# Mapping side-chain preferences at a nanobody interface on a Burkholderiaceae membrane protein

The target was a membrane protein from Burkholderiaceae, and the chain used may be only one domain of it. The binder was a nanobody, numbered sequentially along the chain shown, not by an antibody scheme. All structures and binding outcomes below were computed, and only experiments could confirm them.

Target sequence: MPLRSLLRRAANCALAGAIGLAAAPAFARPGIDGVRFDPARTVRYQCDEGKQLTVRYFNSTDNQIAILRLDGKPLLFVSVLTGSGARYAHGAHLWITKGDEGMLEDLTKGENAPPVYANCRAVK

Starting nanobody: EVQLQESGGGLVQAGGSLRLSCAASGSTFSLYIMGWYRQAPGKQREVVAVISPDGTAGYVDSVKGRFTISRDNAKNTVYLQMNSLKPEDTAVYYCNVDVRPRGRNTEWGKGTLVTVSS

The site on the target combined strand residues (V78 to V80, R87 to H90, L94, I96, M103, E105 and D106) with loop residues (L81, G91, A92 and L107 to N112). Much of it was greasy, notably V78, V80, L81, A89, L94 and L107. Acidic residues E105, D106 and E111 lay towards one side, and G91 offered exposed backbone. In the starting model, CDR1 of the binder lay against L81 and V80, CDR2 covered V78, V80 and G91, and CDR3 reached R87, L107 and the acidic residues.

Each step below was compared with the best design so far, called the baseline.

## 1. T56S

The first swap lay in CDR2 of the binder, where the side chain of T56 hydrogen-bonded to the backbone of the target's G91. The variant was more likely to bind, by the model, and became the new baseline. S56 kept the same hydrogen bond. Serine retains threonine's hydroxyl but is smaller, which may have eased the fit.

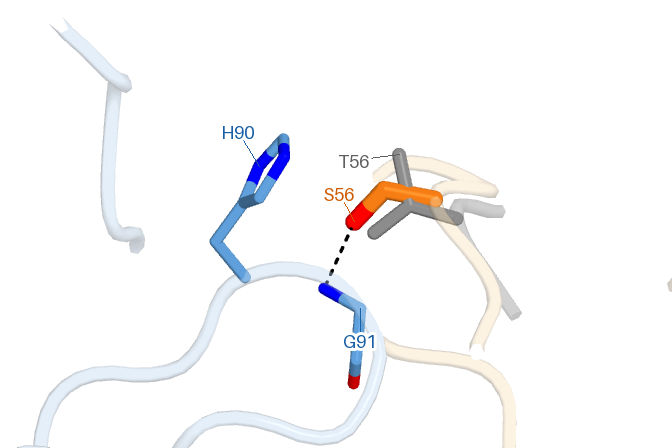
T56S beside target residues H90 and G91, with the old side chain in gray, the new one in orange and the target in blue. These views use one predicted model apiece and draw its polar contacts as dashes; the description keeps to bonds found in a majority of the models.

## 2. S52Q/R102K

In CDR2, S52 rested against A89 and H90 of the target and hydrogen-bonded through its side chain to the backbone of G91. In CDR3, R102 formed a salt bridge with E111. Both were swapped together. The result was expected to be a far weaker binder, so the baseline stayed as it was. The model gave no reliable placement for either new residue. Glutamine's extra length may have been awkward beside A89, but the two swaps were not separated.

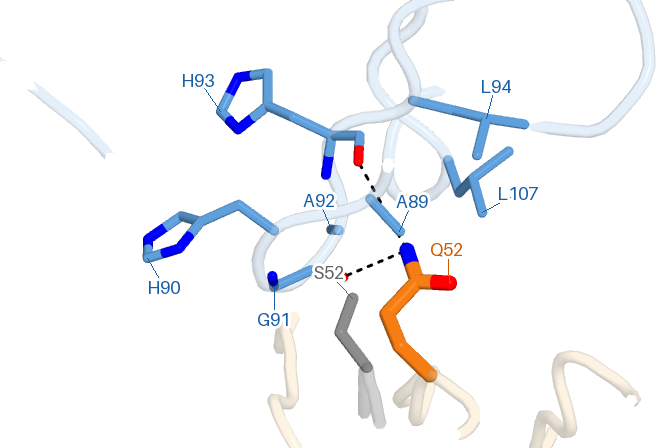
S52Q among target residues that include A89, H90 and G91.

## 3. I33V/P101A

In CDR1, I33 lay against V80, A89, L94 and L107 of the target; in CDR3, P101 leaned on R87. This pair was much more likely to bind, by the model, and was carried forward. V33 kept only V80, while A101 settled against L94 and made a backbone hydrogen bond to T82. Nearby, the side chain of R100 gained a bond to the backbone of L107, and R102 paired backbone to backbone with G83. D54 lost its contact with V78. The smaller side chains may have let CDR3 sit closer, though the pair's shares cannot be divided.

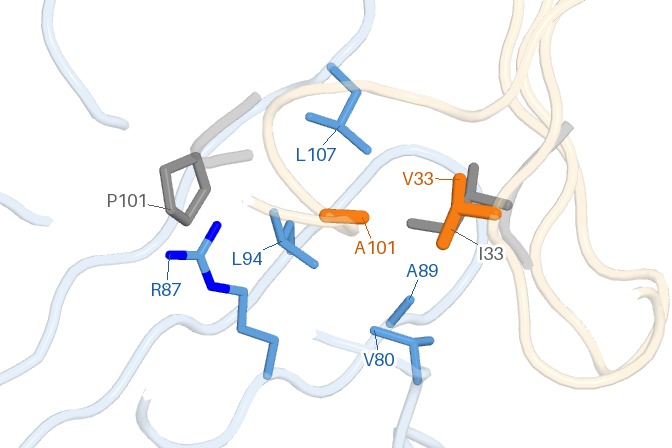
I33V and P101A near target residues V80, R87, A89, L94 and L107.

## 4. P53T/A57T

Both swaps fell in CDR2. P53 covered V78 and V80 of the target, whereas A57 only grazed G91 and A92. The variant was expected to be a far weaker binder, and the baseline did not change. T53 held V80 but lost V78, and T57 still made only glancing contact. R100 gained side-chain bonds to the backbone of D106 and G110, yet T28 came away from L81, and S52 from A89 and H90. Threonine's polar hydroxyl probably suited the valines less well than proline did, although A57T may also have contributed.

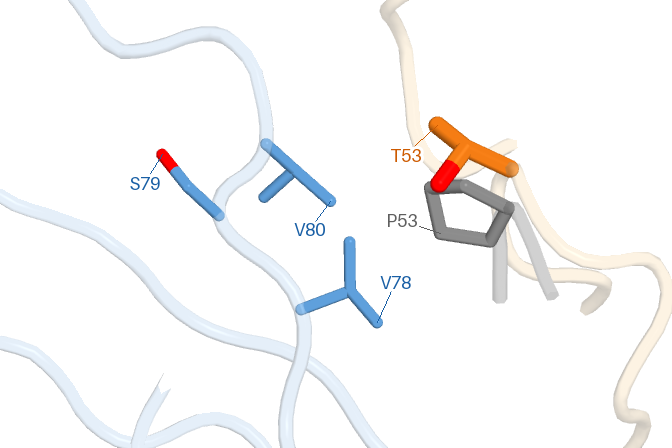
P53T facing target residues V78, S79 and V80.

## 5. S52A

This step returned to S52, which touched A89 and H90 and hydrogen-bonded to the backbone of G91, and replaced it with alanine alone. By the model, the variant was about as likely to bind as the baseline, which was kept. A52 stayed against A89 but gave up H90 and the hydrogen bond. Elsewhere, D54 regained V78 and V60 met T108. These gains may have offset the loss; in any case, a small side chain without a hydroxyl appeared tolerable here.

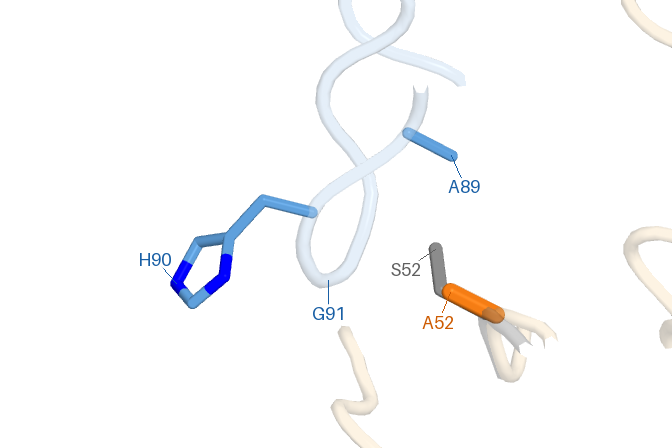
S52A beside target residues A89, H90 and G91.

## 6. V33T/G58E

V33 in CDR1 packed against V80 of the target, and G58 in CDR2 lightly brushed G91, A92 and T108. Threonine and glutamate took their places. The double variant was far less likely to bind, by the model, and was set aside. Neither new residue could be placed with confidence. Threonine is close to valine in size but more polar, which may have been a poor match for V80, while G58E added both bulk and charge. The step could not tell these effects apart.

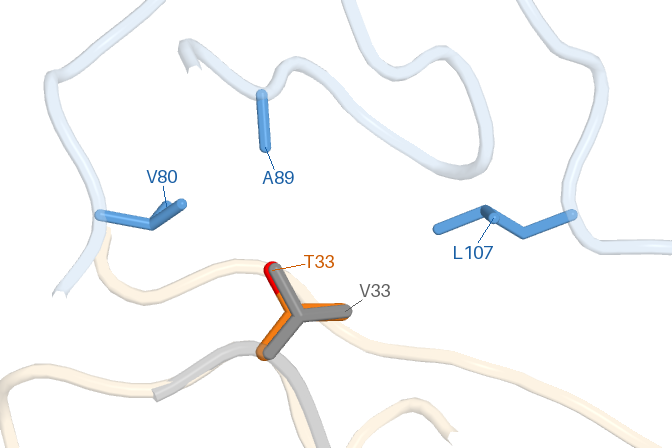
V33T laid onto the earlier design's pose, near target residues V80, A89 and L107.

## 7. Y59T

Y59, at the end of CDR2, made only marginal contact with the target's T108. Exchanging it for threonine left predicted binding essentially level, and the baseline was retained. T59 touched T108 just as lightly, and V60 next to it gained contact with the same residue. With so little interface at stake, the loss of an aromatic ring probably mattered little.

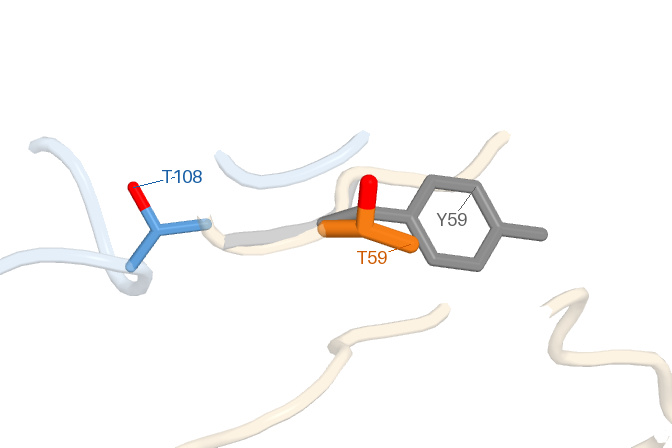
Y59T next to target residue T108.

## 8. T28G/D98I/V99R

Three swaps came together. T28 in CDR1 touched L81 of the target, D98 in CDR3 lay on L107, and V99 in CDR3 had no lasting contact. The triple variant was expected to be a stronger binder and became the baseline. G28 no longer touched the target, I98 remained on L107, and R99 formed a backbone hydrogen bond to R87. A101 moved from T82 and L94 to I96 and a backbone bond to E105, and D54 regained V78. R100 lost its salt bridge with E105. Isoleucine probably suited greasy L107 better than charged aspartate did, but no swap was tested alone.

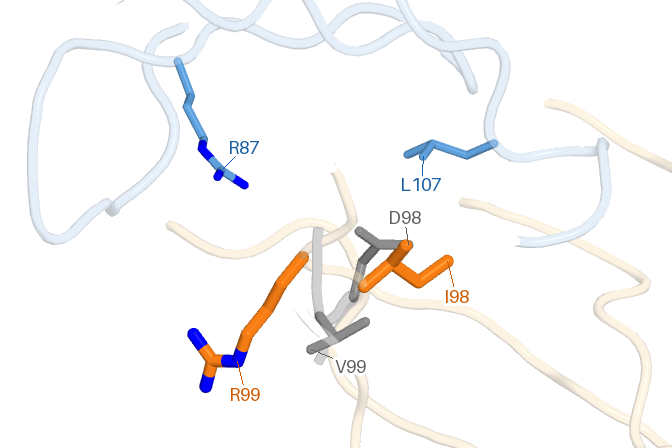
D98I and V99R near target residues R87 and L107.

## 9. Y32F/S56D/Y59F

Y32 in CDR1 lay on the target's L81, S56 in CDR2 hydrogen-bonded to the backbone of G91, and Y59 skimmed T108. All three were changed at once. The variant was much less likely to bind, by the model, and the baseline held. None of the new residues had a dependable position. S56D put a negative charge where a small neutral side chain had sat, a plausible cause, but one that this combination could not isolate.

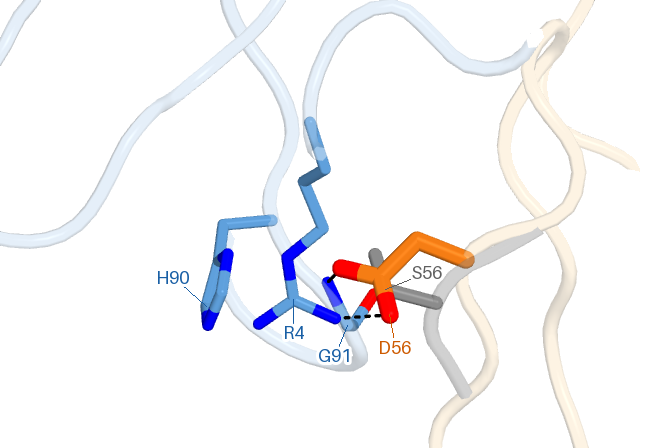
S56D near target residues R4, H90 and G91.

## 10. L31H/V33M/R99F

In CDR1, L31 packed on L81 of the target and paired with it backbone to backbone, while V33 lay on V80. In CDR3, R99 made its backbone hydrogen bond to R87. With all three replaced, the design was expected to be a far weaker binder and was not adopted. H31 kept both contacts, and M33 even added A89 and L107. F99, however, lost the target, and R100 lost its bonds to the backbone of L107 and K109 as well as its packing on E111. The weakened CDR3 contacts fit the outcome, though its cause among the three remained open.

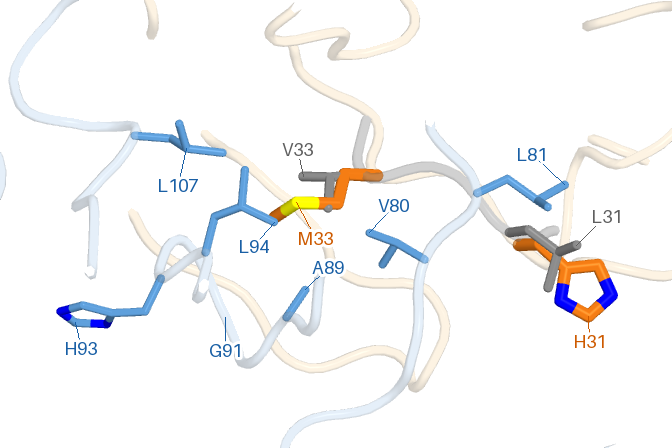
L31H and V33M among target residues that include V80, L81, A89 and L107.

## 11. L31F/I98F/R104L

L31 again held L81 of the target by packing and backbone pairing, I98 covered L107, and R104 in CDR3 formed a salt bridge with E111. Two aromatic residues and a leucine replaced them. By the model, this variant was far less likely to bind, leaving the baseline in place. No trustworthy contacts emerged for the new residues. Leucine cannot pair with E111 by charge, which may have hurt, but the larger phenylalanines were equally open to blame.

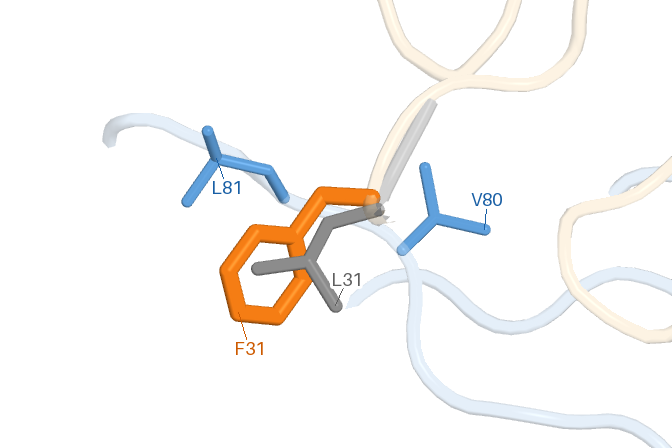
L31F laid onto the earlier design's pose, near target residues V80 and L81.

## 12. P53Y

Here P53, the CDR2 residue covering V78 and V80 of the target, was swapped alone for tyrosine. The variant was expected to be a far weaker binder, and the baseline remained. The model found no secure position for Y53. Tyrosine is much bulkier than proline and carries a polar hydroxyl, so it probably fitted poorly against the valines.

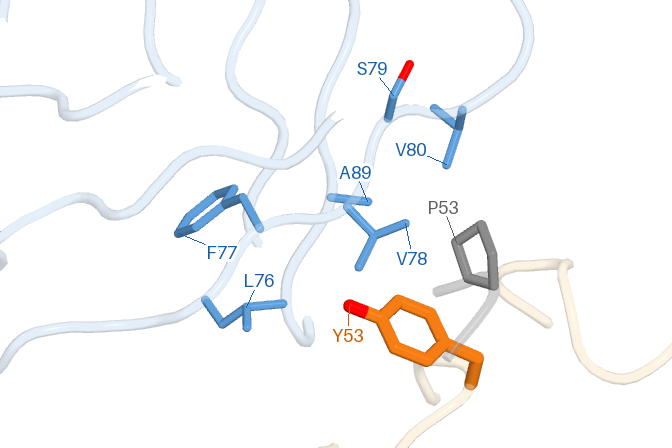
P53Y near target residues V78, S79, V80 and their neighbours.

## 13. S52I

S52 was tested alone once more, this time as isoleucine in place of the serine that touched A89 and H90 and bonded to the backbone of G91. Predicted binding fell sharply, and the swap was not kept. I52 had no well-defined placement. Alanine, which also lacks a hydroxyl, had roughly held level in an earlier baseline, so isoleucine's size was the likelier problem.

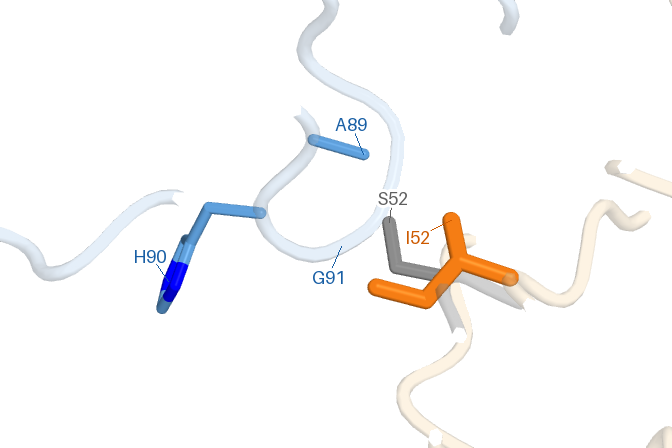
S52I beside target residues A89, H90 and G91.

## 14. D54Y/S56E

Two CDR2 residues changed together: D54, which lay against V78 of the target, and S56, whose side chain bonded to the backbone of G91. The pair was far less likely to bind, by the model, so the baseline was unchanged. Neither Y54 nor E56 settled into a believable position. Both were larger than the residues they replaced, and crowding may have contributed.

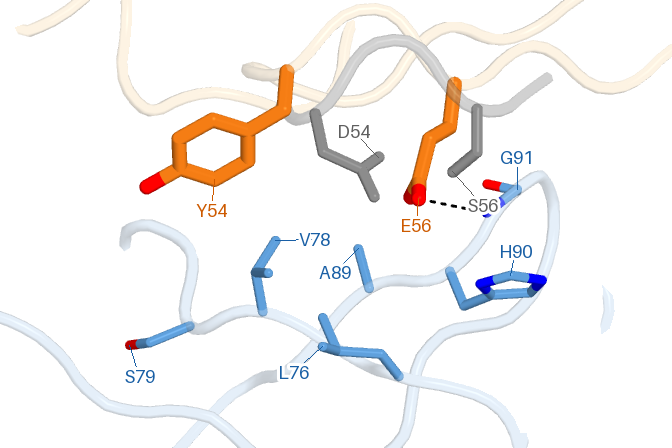
D54Y and S56E near target residues that include V78, H90 and G91.

## 15. L31F/S56G/R100Y

L31 held L81 of the target, and S56 bonded to the backbone of G91. R100 in CDR3 lay on L107 and E111, with a backbone hydrogen bond to R87 and side-chain bonds to the backbone of L107 and K109. The triple swap was expected to give a far weaker binder, and it was dropped. F31 preserved the contacts with L81, but G56 merely skirted G91. Y100 kept L107 and E111 and added G110, yet lost R87 and K109, while S52 drifted from A89 and H90. Tyrosine also lacks arginine's positive charge, probably a drawback near E111.

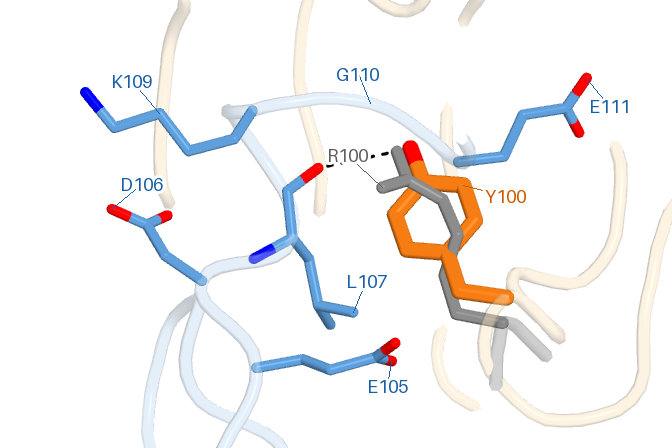
R100Y among target residues that include E105, L107, K109 and E111.

## 16. S52D/G58S

Aspartate replaced S52, the residue touching A89, H90 and the backbone of G91 on the target, and serine replaced G58, which only brushed G91, A92 and T108. The double variant was much less likely to bind, by the model, and went no further. Its new residues could not be positioned convincingly. A negative charge beside A89 was probably unwelcome, although G58S was not tested separately.

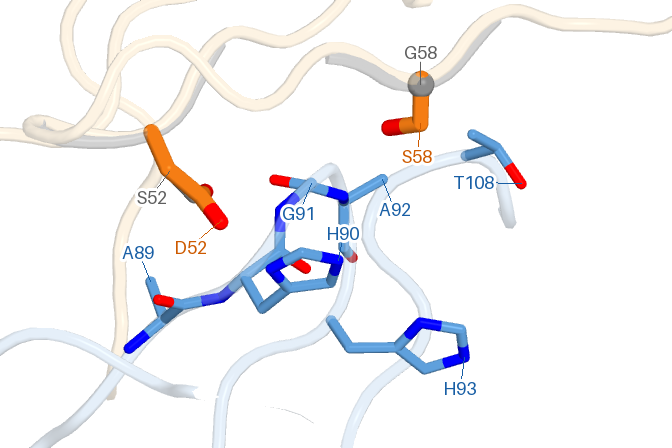
S52D and G58S laid onto the earlier design's pose, near target residues that include A89, H90, G91 and T108.

## 17. D54A

D54, in contact with V78 of the target, was swapped alone for alanine. The variant was expected to be a far weaker binder, and the baseline stood. A54 still touched V78, but neighbouring S52 lost H90 and its bond to the backbone of G91. Aspartate may have helped to hold CDR2 in shape. The contacts did not fully explain so large a drop, since S52A had earlier given up the same contacts at little predicted cost.

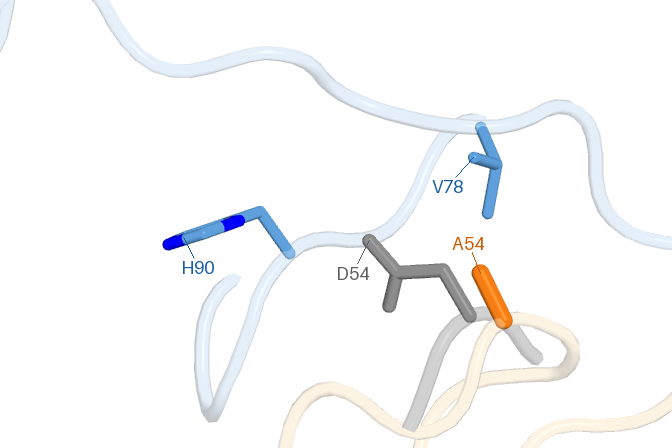
D54A near target residues V78 and H90.

## 18. Y59L

Y59, with its faint contact to the target's T108, was replaced by leucine. Predicted binding was practically unchanged, and the baseline was kept. L59 touched T108 as lightly as before. Like threonine, leucine seemed acceptable at this edge position, probably because the side chain met so little of the target.

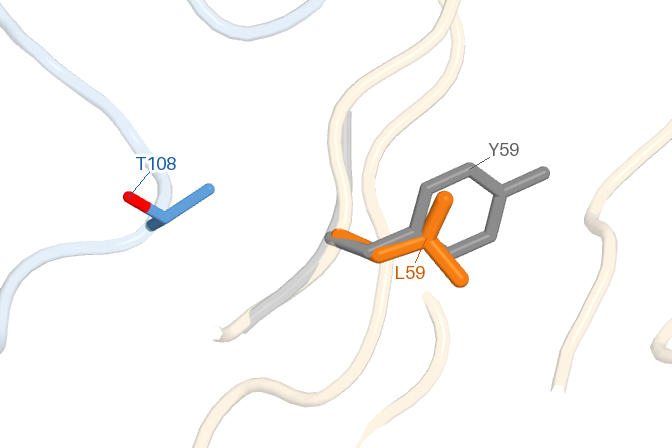
Y59L next to target residue T108.

## The resulting design

The best design overall was the one from step 8, carrying T28G, I33V, T56S, D98I, V99R and P101A. By the model, it was far more likely to bind than the starting nanobody.

Final nanobody: EVQLQESGGGLVQAGGSLRLSCAASGSGFSLYVMGWYRQAPGKQREVVAVISPDGSAGYVDSVKGRFTISRDNAKNTVYLQMNSLKPEDTAVYYCNVIRRARGRNTEWGKGTLVTVSS

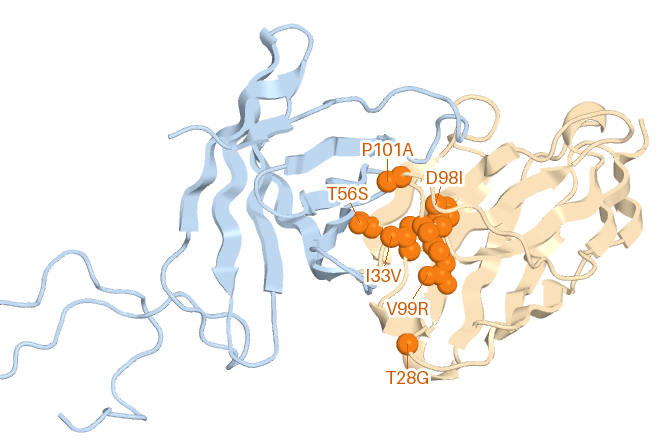
The whole final complex, with the target in pale blue, the binder in pale orange and the side chains that differ from the start as orange spheres.

## What this target wants from a binder

The predictions favored a compact, closely fitted CDR2. Position 52 called for a small side chain: serine and alanine were about equal, isoleucine alone failed, and glutamine and aspartate failed in company. P53 was best left against V78 and V80, since tyrosine failed alone and threonine failed alongside A57T. D54 also deserved keeping, although its contact with V78 did not explain why. At position 56, serine improved on threonine while bonding to the backbone of G91; glycine, aspartate and glutamate appeared only in losing combinations.

In CDR1, the predictions favored L31 against L81 and a small, greasy valine at position 33 against V80. The evidence was less certain here, because every swap at these positions came with others.

In CDR3, they favored isoleucine at 98 over L107, alanine at 101, and arginines at 100 and 104 near acidic E111. These preferences also rested on combined swaps. R99 contributed through its backbone, so the need for arginine itself remained unproven.

Position 59 was permissive, as threonine and leucine both held level. V47, V50 and V60 touched the target but were never varied. Overall, the predictions advised against bulk or added charge in the tight part of CDR2, and against giving up positive charge opposite E111.